# Fitting a helical minibinder to an IS21-type helix-turn-helix protein

A surface that mixes lysines and arginines with exposed aromatic and aliphatic groups poses a double problem: a partner must cover the nonpolar atoms while compensating any charge it takes out of water. Such a site occurs on the HTH IS21-type domain-containing protein of Proteiniphilum sp. X52.

Target sequence: MDAQGLTSSQRKLIMWYKVKELKSKGLHCVRIAHELGLHRHTVEKYVRMTLEEFQASQAYERDFKHKLDIFEEEVKKKLIKAPYLSCRQVHDHLREGHADFPEVSEKTVFNFVMRIRALPMCVLREKRSAVEREG

Starting 63-residue minibinder: NELEESMEDFEEYMENFEIIMAALLSDEESGITEKEFEEFVKVFMEDYEIMLKELEEEMKKSQ

Backbone model:
Amino acid sequence: MDAQGLTSSQRKLIMWYKVKELKSKGLHCVRIAHELGLHRHTVEKYVRMTLEEFQASQAYERDFKHKLDIFEEEVKKKLIKAPYLSCRQVHDHLREGHADFPEVSEKTVFNFVMRIRALPMCVLREKRSAVEREG
Amino acid sequence: NELEESMEDFEEYMENFEIIMAALLSDEESGITEKEFEEFVKVFMEDYEIMLKELEEEMKKSQ
Repeated sequence: MDAQGLTSSQRKLIMWYKVKELKSKGLHCVRIAHELGLHRHTVEKYVRMTLEEFQASQAYERDFKHKLDIFEEEVKKKLIKAPYLSCRQVHDHLREGHADFPEVSEKTVFNFVMRIRALPMCVLREKRSAVEREG
Repeated sequence: NELEESMEDFEEYMENFEIIMAALLSDEESGITEKEFEEFVKVFMEDYEIMLKELEEEMKKSQ
């Protein structure tokens, strides 16, 4: 994820629109998932959602995630160096490192970390790609 | 409501978990060692149990 202003929510909205567009062109969900690098169940979920339903689901996430957005890069760096840290361990590290760490539920932090971890498959690949580029 | 919120939180967790596992299992380029994979599964299962227990508590309240 690019720190320049594309949040997870913005990427999901873009992906939701892309799913709808490809579906309207007649592609089946399995093909759409392959084209966009999404899981089939995500595509099936998005196909069934209206824009209003999608926005409602993202508004819920935004209300809680807003307080955590500033920590996204730090968490990405932690997961690059130690991909197997649990959500609980990451949460503990953030609280230990930030006296002003916001009051959010453990579930909110777990899902925040899991969303970032889903993209660290890209981060693990990024680390690997950098090594291959040297070759 | 609280049950609905808990179900949504659990579904989100499972969705992201599924994405991660699909990437690890189907991507030949991951480069993850057997030991690294085992550690990942262990920590994921611990967090999963926490999420599941919380969902079960909300379901009990809503019976």

All structures and binding effects here are model predictions, and experiments might show otherwise.

## Step 1: asparagine 16 to methionine, serine 30 to tryptophan, phenylalanine 40 to valine

The starting binder has no reliable placement, so its contacts are unknown. These substitutions are expected to reduce affinity. The variant is also unplaced, leaving the loss unexplained.

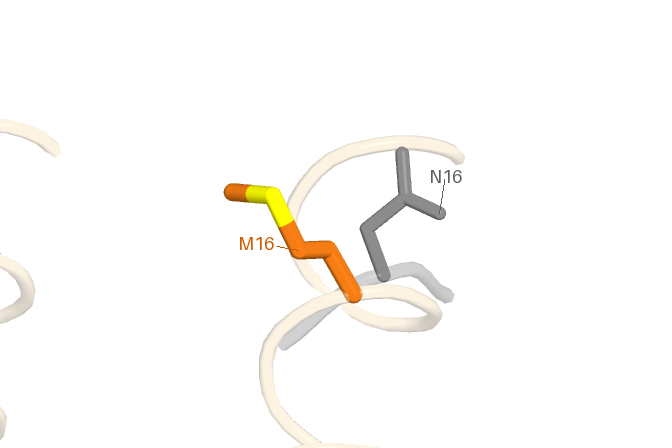
Asparagine 16 to methionine, with the old side chain gray and the new orange; target residues, elsewhere blue, are too distant to draw. Throughout, dashed lines are the polar contacts of just the one model drawn; the text goes by what most predictions agree on, which may be fewer bonds.

## Step 2: glutamate 39 to arginine

Binder Glu39, in helix 2, has no assignable partner. Reversing its charge is expected to leave affinity about unchanged. The arginine rests against target Tyr84, but the starting design is kept.

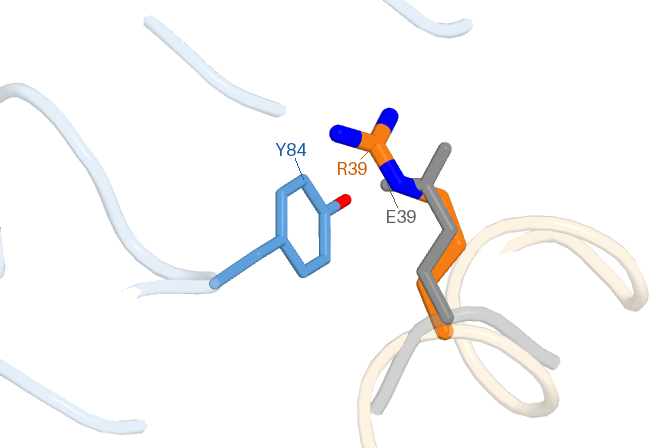
Glutamate 39 to arginine, beside target Tyr84.

## Step 3: glutamate 12 to glutamine, glutamate 29 to aspartate, phenylalanine 44 to arginine

These positions span both binder helices and their connecting loop, with no known contacts. The set is expected to reduce affinity, and no dependable structure emerges to say why.

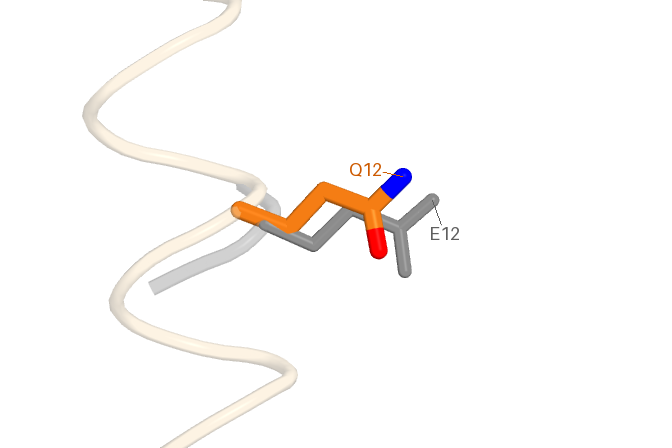
Glutamate 12 to glutamine, with no target residue near enough to draw.

## Step 4: aspartate 9 to lysine, phenylalanine 40 to glutamine, glutamate 54 to isoleucine

The partners of these helical residues are likewise undefined. Reduced affinity is expected, and the binder remains unplaced.

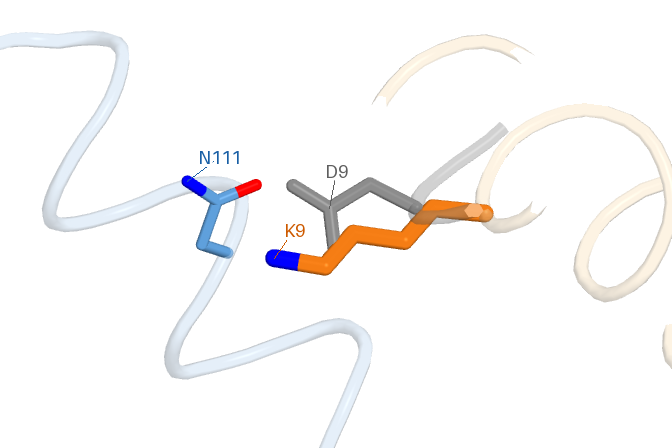
Aspartate 9 to lysine, near target Asn111.

## Step 5: tyrosine 13 to phenylalanine, alanine 23 to tyrosine, glutamate 54 to methionine

Binder Tyr13 and Ala23 lie in helix 1 and Glu54 in helix 2, all without known partners. The combination is expected to enhance affinity greatly and becomes the best design so far.

A defined interface appears. Binder Phe13 meets target Met114 and shares a backbone hydrogen bond with Asn111. Binder Tyr23 lies against target Met121, Leu124 and Arg125, hydrogen-bonding to the backbones of Met121 and Arg125, while binder Met54 touches target Lys107. Shedding a hydroxyl and a charge may make burial cheaper, though no single substitution can be credited.

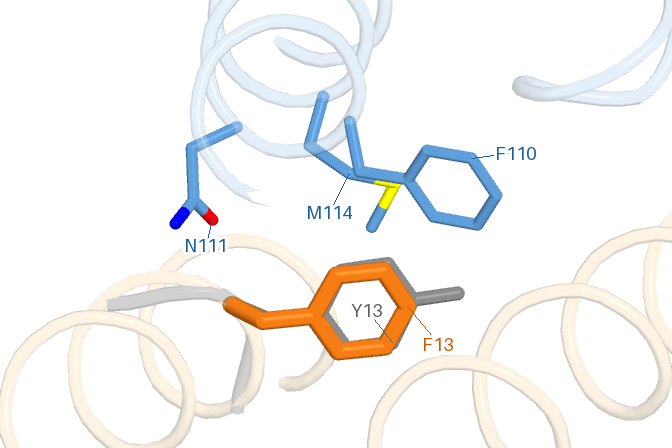
Tyrosine 13 to phenylalanine, among target Phe110, Asn111 and Met114.

## Step 6: glutamate 11 to glutamine, phenylalanine 17 to isoleucine, methionine 51 to tryptophan

Binder Glu11 has no steady partner, Phe17 touches target Met114, and Met51 covers target Lys107 and Phe110. A large reduction in affinity is expected. The defined placement disappears, perhaps because branched isoleucine and bulky tryptophan fit this patch poorly.

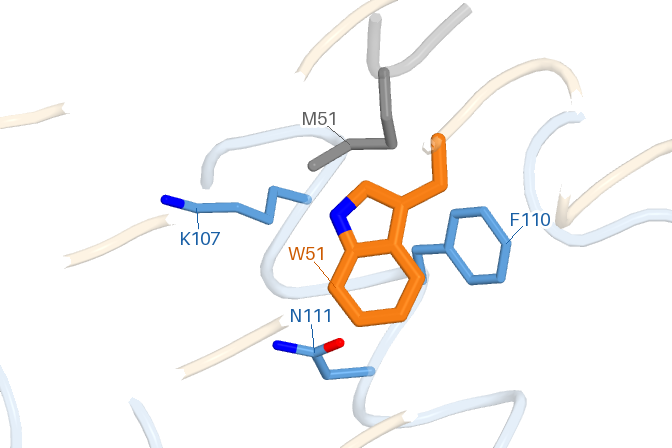
Methionine 51 to tryptophan, with target Lys107, Phe110 and Asn111.

## Step 7: methionine 7 to isoleucine, glutamate 39 to arginine, lysine 53 to serine

Of these binder residues, only Glu39 has a steady contact, with target Tyr84. The substitutions are expected to enhance affinity, and all are carried forward.

Binder Arg39 keeps that contact, Ile7 and Ser53 make none, and Phe40 leaves target Met121. Arginine can stack against an aromatic ring, but it made little difference alone in step 2, so the gain's source is uncertain.

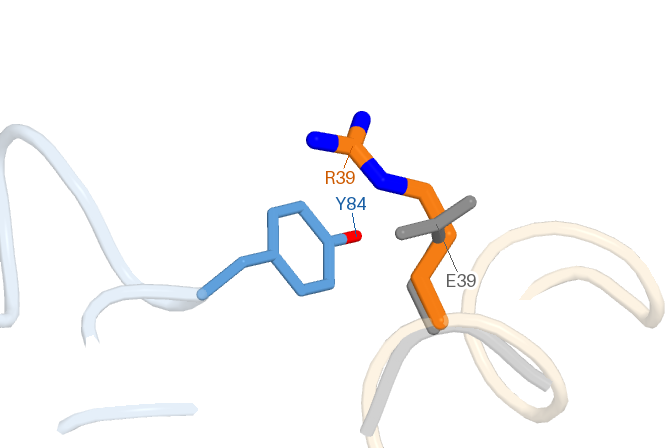
Glutamate 39 to arginine, next to target Tyr84.

## Step 8: glutamate 12 to phenylalanine, glutamate 28 to leucine, methionine 54 to aspartate

Binder Glu12 touches target Asn111 and forms a salt bridge with Arg115. Binder Met54 meets target Lys107, while loop residue Glu28 is free. The changes are expected to reduce affinity.

The binder shifts, and its Phe12 retains only the Asn111 contact. Its Asp54 and Asp9 gain salt bridges to target Lys107, but Phe17 leaves target Met114 and Asp47 loses its bridge to target Arg117. The new ion pairs apparently do not repay these losses.

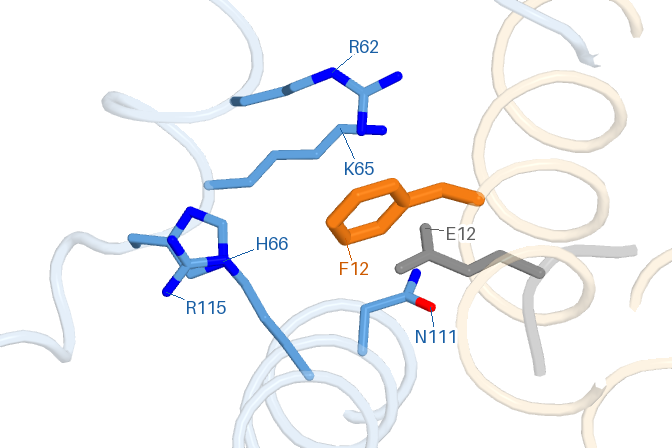
Glutamate 12 to phenylalanine, with target Lys65, Asn111 and Arg115.

## Step 9: glutamate 12 to aspartate, isoleucine 32 to valine, glutamate 36 to asparagine

Binder Glu12 pairs with target Arg115, Glu36 grazes target Tyr84, and Ile32 has no lasting contact. This set is expected to reduce affinity sharply. No reliable placement remains; the shorter aspartate may fail to reach the arginine.

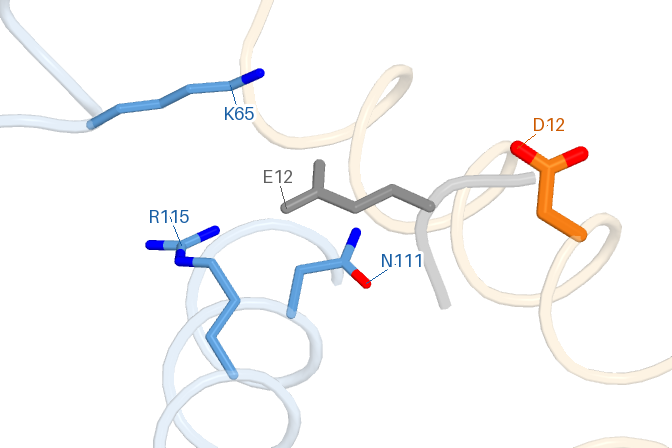
Glutamate 12 to aspartate, near target Lys65, Asn111 and Arg115.

## Step 10: asparagine 16 to tryptophan, threonine 33 to glutamate, aspartate 47 to asparagine

Binder Asn16 nestles among target Met114, Arg115 and Ala118, while Thr33 in the binder's loop is free. Binder Asp47 contacts target Ser86 and Cys87, hydrogen-bonds to the Cys87 backbone and pairs with Arg117. Greatly reduced affinity is expected. The placement becomes uncertain, plausibly through crowding at position 16 or lost charge at 47.

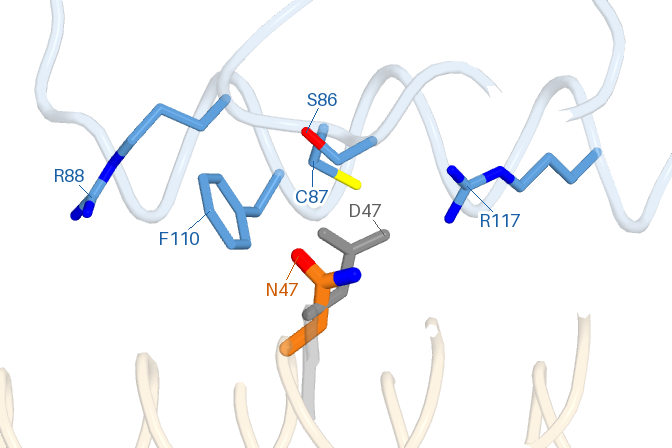
Aspartate 47 to asparagine, with target Ser86, Cys87 and Arg117.

## Step 11: phenylalanine 13 to aspartate, phenylalanine 17 to histidine, tyrosine 23 to arginine

Both binder phenylalanines lean on target Met114, and Tyr23 touches target Met121. Replacing them is expected to reduce affinity greatly. The binder no longer settles, probably because more polar groups cover methionine poorly.

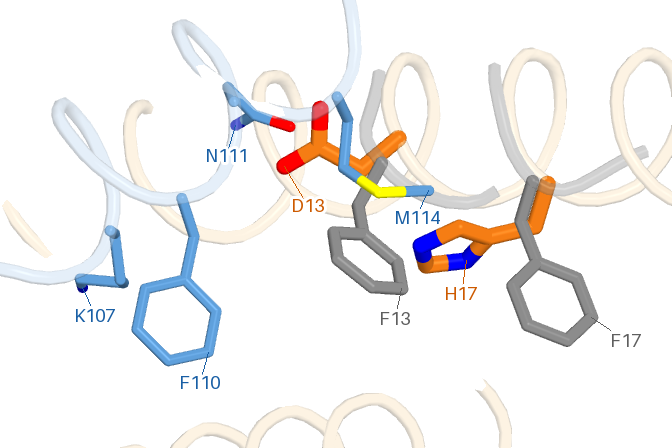
Phenylalanine 13 to aspartate and phenylalanine 17 to histidine, near target Phe110, Asn111 and Met114.

## Step 12: aspartate 47 to phenylalanine

Binder Asp47 links the target's Cys87 backbone and Arg117. This substitution alone is expected to cause a large reduction in affinity. New contacts cannot be assigned, but a bulky phenyl ring can supply neither polar bond, which likely explains the loss.

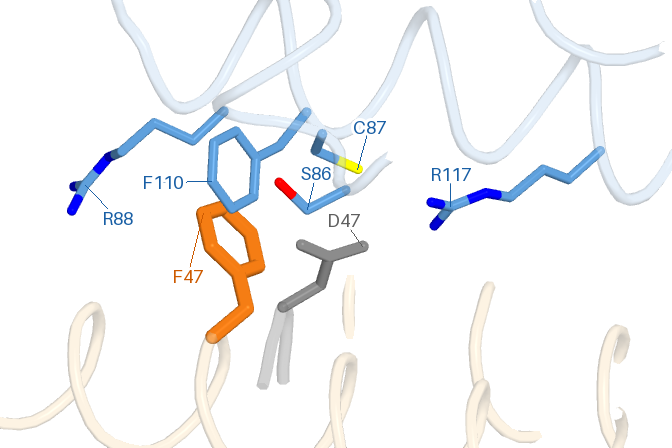
Aspartate 47 to phenylalanine, among target Ser86, Cys87, Phe110 and Arg117.

## Step 13: glutamate 8 to glutamine, valine 43 to glutamine, methionine 51 to leucine

Binder Val43 sits against target Tyr84 and Ser86, and Met51 against target Lys107 and Phe110; binder Glu8 has no steady partner. The trio is expected to reduce affinity steeply. The placement is lost, possibly because glutamine is too large and polar at 43, or leucine lacks methionine's reach and flexibility.

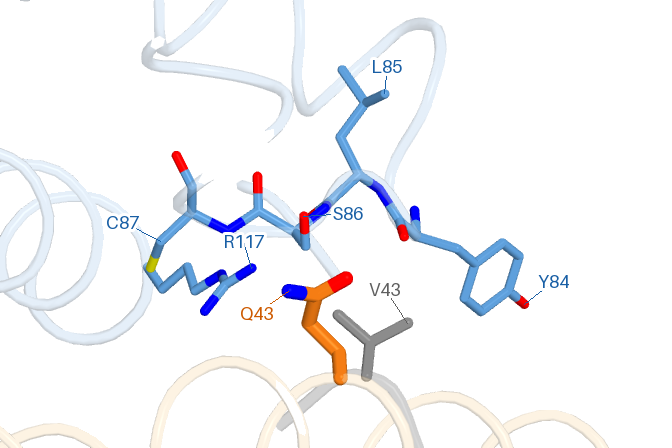
Valine 43 to glutamine, beside target Tyr84, Leu85 and Ser86.

## Step 14: isoleucine 32 to glutamine, glutamate 36 to alanine, phenylalanine 40 to tyrosine

Binder Ile32 is free, Glu36 brushes target Tyr84, and Phe40 covers target Pro83 and Tyr84. The expected result is reduced affinity.

In the shifted complex, binder Tyr40 meets target Arg117, which loses its contact with binder Phe44 and its bridge to Asp47. Binder Phe17 also leaves target Met114. These losses may outweigh gains such as a bridge from binder Asp9 to target Lys107.

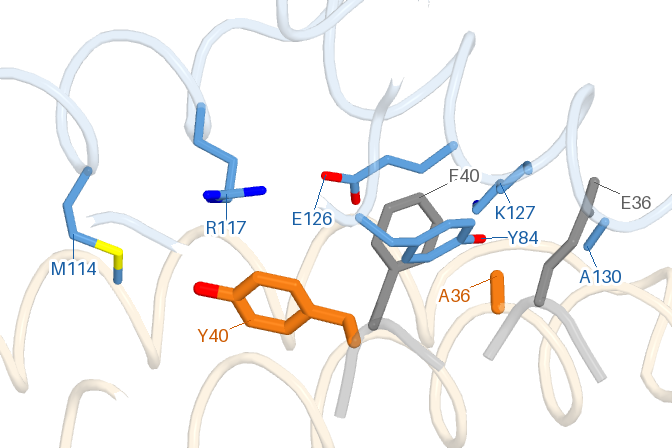
Phenylalanine 40 to tyrosine and glutamate 36 to alanine, with target Tyr84, Met114 and Arg117.

## Step 15: asparagine 16 to glutamate, glutamate 36 to valine, phenylalanine 40 to glutamate

Binder Asn16 touches target Met114, Arg115 and Ala118, while binder Glu36 and Phe40 adjoin target Tyr84. These changes are expected to reduce affinity greatly. No trustworthy complex results, suggesting that carboxylates are costly at packed positions even on a basic surface.

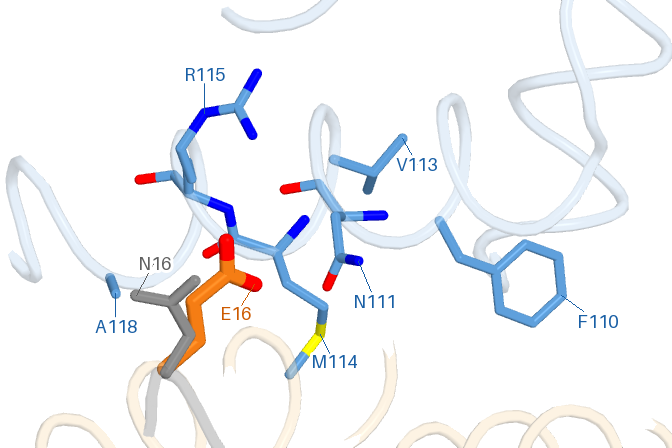
Asparagine 16 to glutamate, near target Met114, Arg115 and Ala118.

## Step 16: glutamate 12 to tryptophan

Binder Glu12 contacts target Asn111 and pairs with Arg115. By itself, tryptophan is expected to reduce affinity sharply. The binder loses its placement. Every replacement tried here removes charge or reach, so both probably matter.

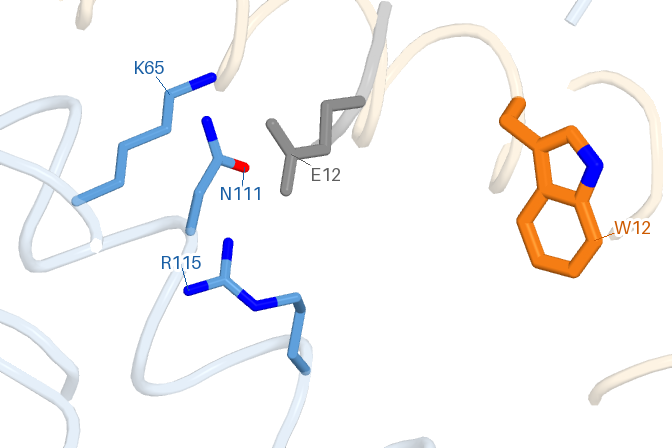
Glutamate 12 to tryptophan, with target Lys65, Asn111 and Arg115.

## Step 17: phenylalanine 44 to valine

Binder Phe44 lies against target Arg117. Valine is expected to enhance affinity and is kept. It preserves that contact as the binder shifts, bringing its Phe13 onto target Phe110 and drawing its Phe40 off target Tyr84. The smaller nonpolar side chain may let the helices seat better.

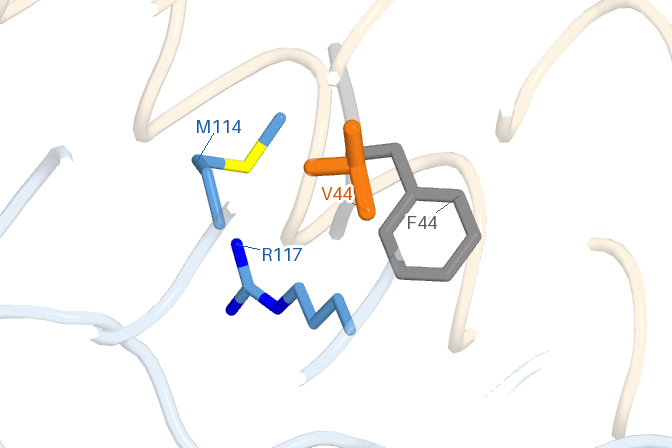
Phenylalanine 44 to valine, beside target Met114 and Arg117.

## The resulting design

The best design overall combines the substitutions of steps 5, 7 and 17. Its interface is confidently modelled, and its affinity is expected to be greatly enhanced over the start.

Final sequence: NELEESIEDFEEFMENFEIIMAYLLSDEESGITEKEFERFVKVVMEDYEIMLSMLEEEMKKSQ

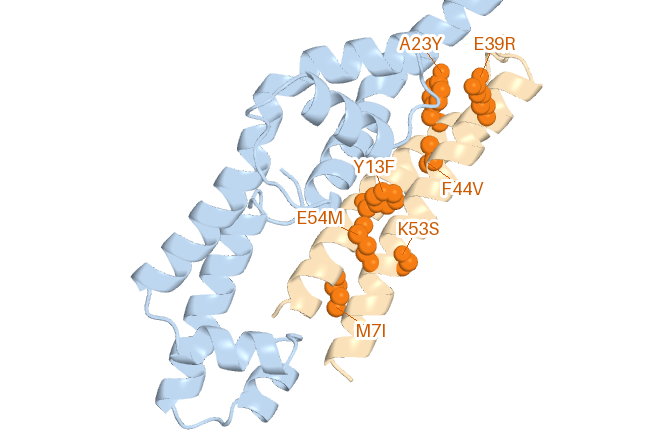
The final complex, with the target pale blue, the binder pale orange and the substituted side chains as orange spheres.

## What this target wants from a binder

The predictions favor a nonpolar face with precisely placed carboxylates. On helix 1, binder Phe13, Phe17 and Ile20 cover target Met114, alongside the small, neutral Asn16. On helix 2, binder Ile50, Met51 and Met54 spread over target Phe110 and Lys107, while binder Arg39, Phe40 and Val43 line the target loop from Pro83 to Ser86.

Single substitutions give the clearest guidance. Binder position 12 favors glutamate, which in the final model bridges target Lys65 and Arg115. Position 47 favors aspartate, for target Arg117 and the Cys87 backbone. Position 44 favors compact valine over phenylalanine.

The predictions disfavor aromatic replacements for either carboxylate. Less directly, combined substitutions argue against polar groups at binder positions 13, 17, 40 and 43, bulk or charge at 16, and reshaping Met51. Extra salt bridges to target Lys107 bring no predicted net benefit when the Met114 and Arg117 contacts are disturbed.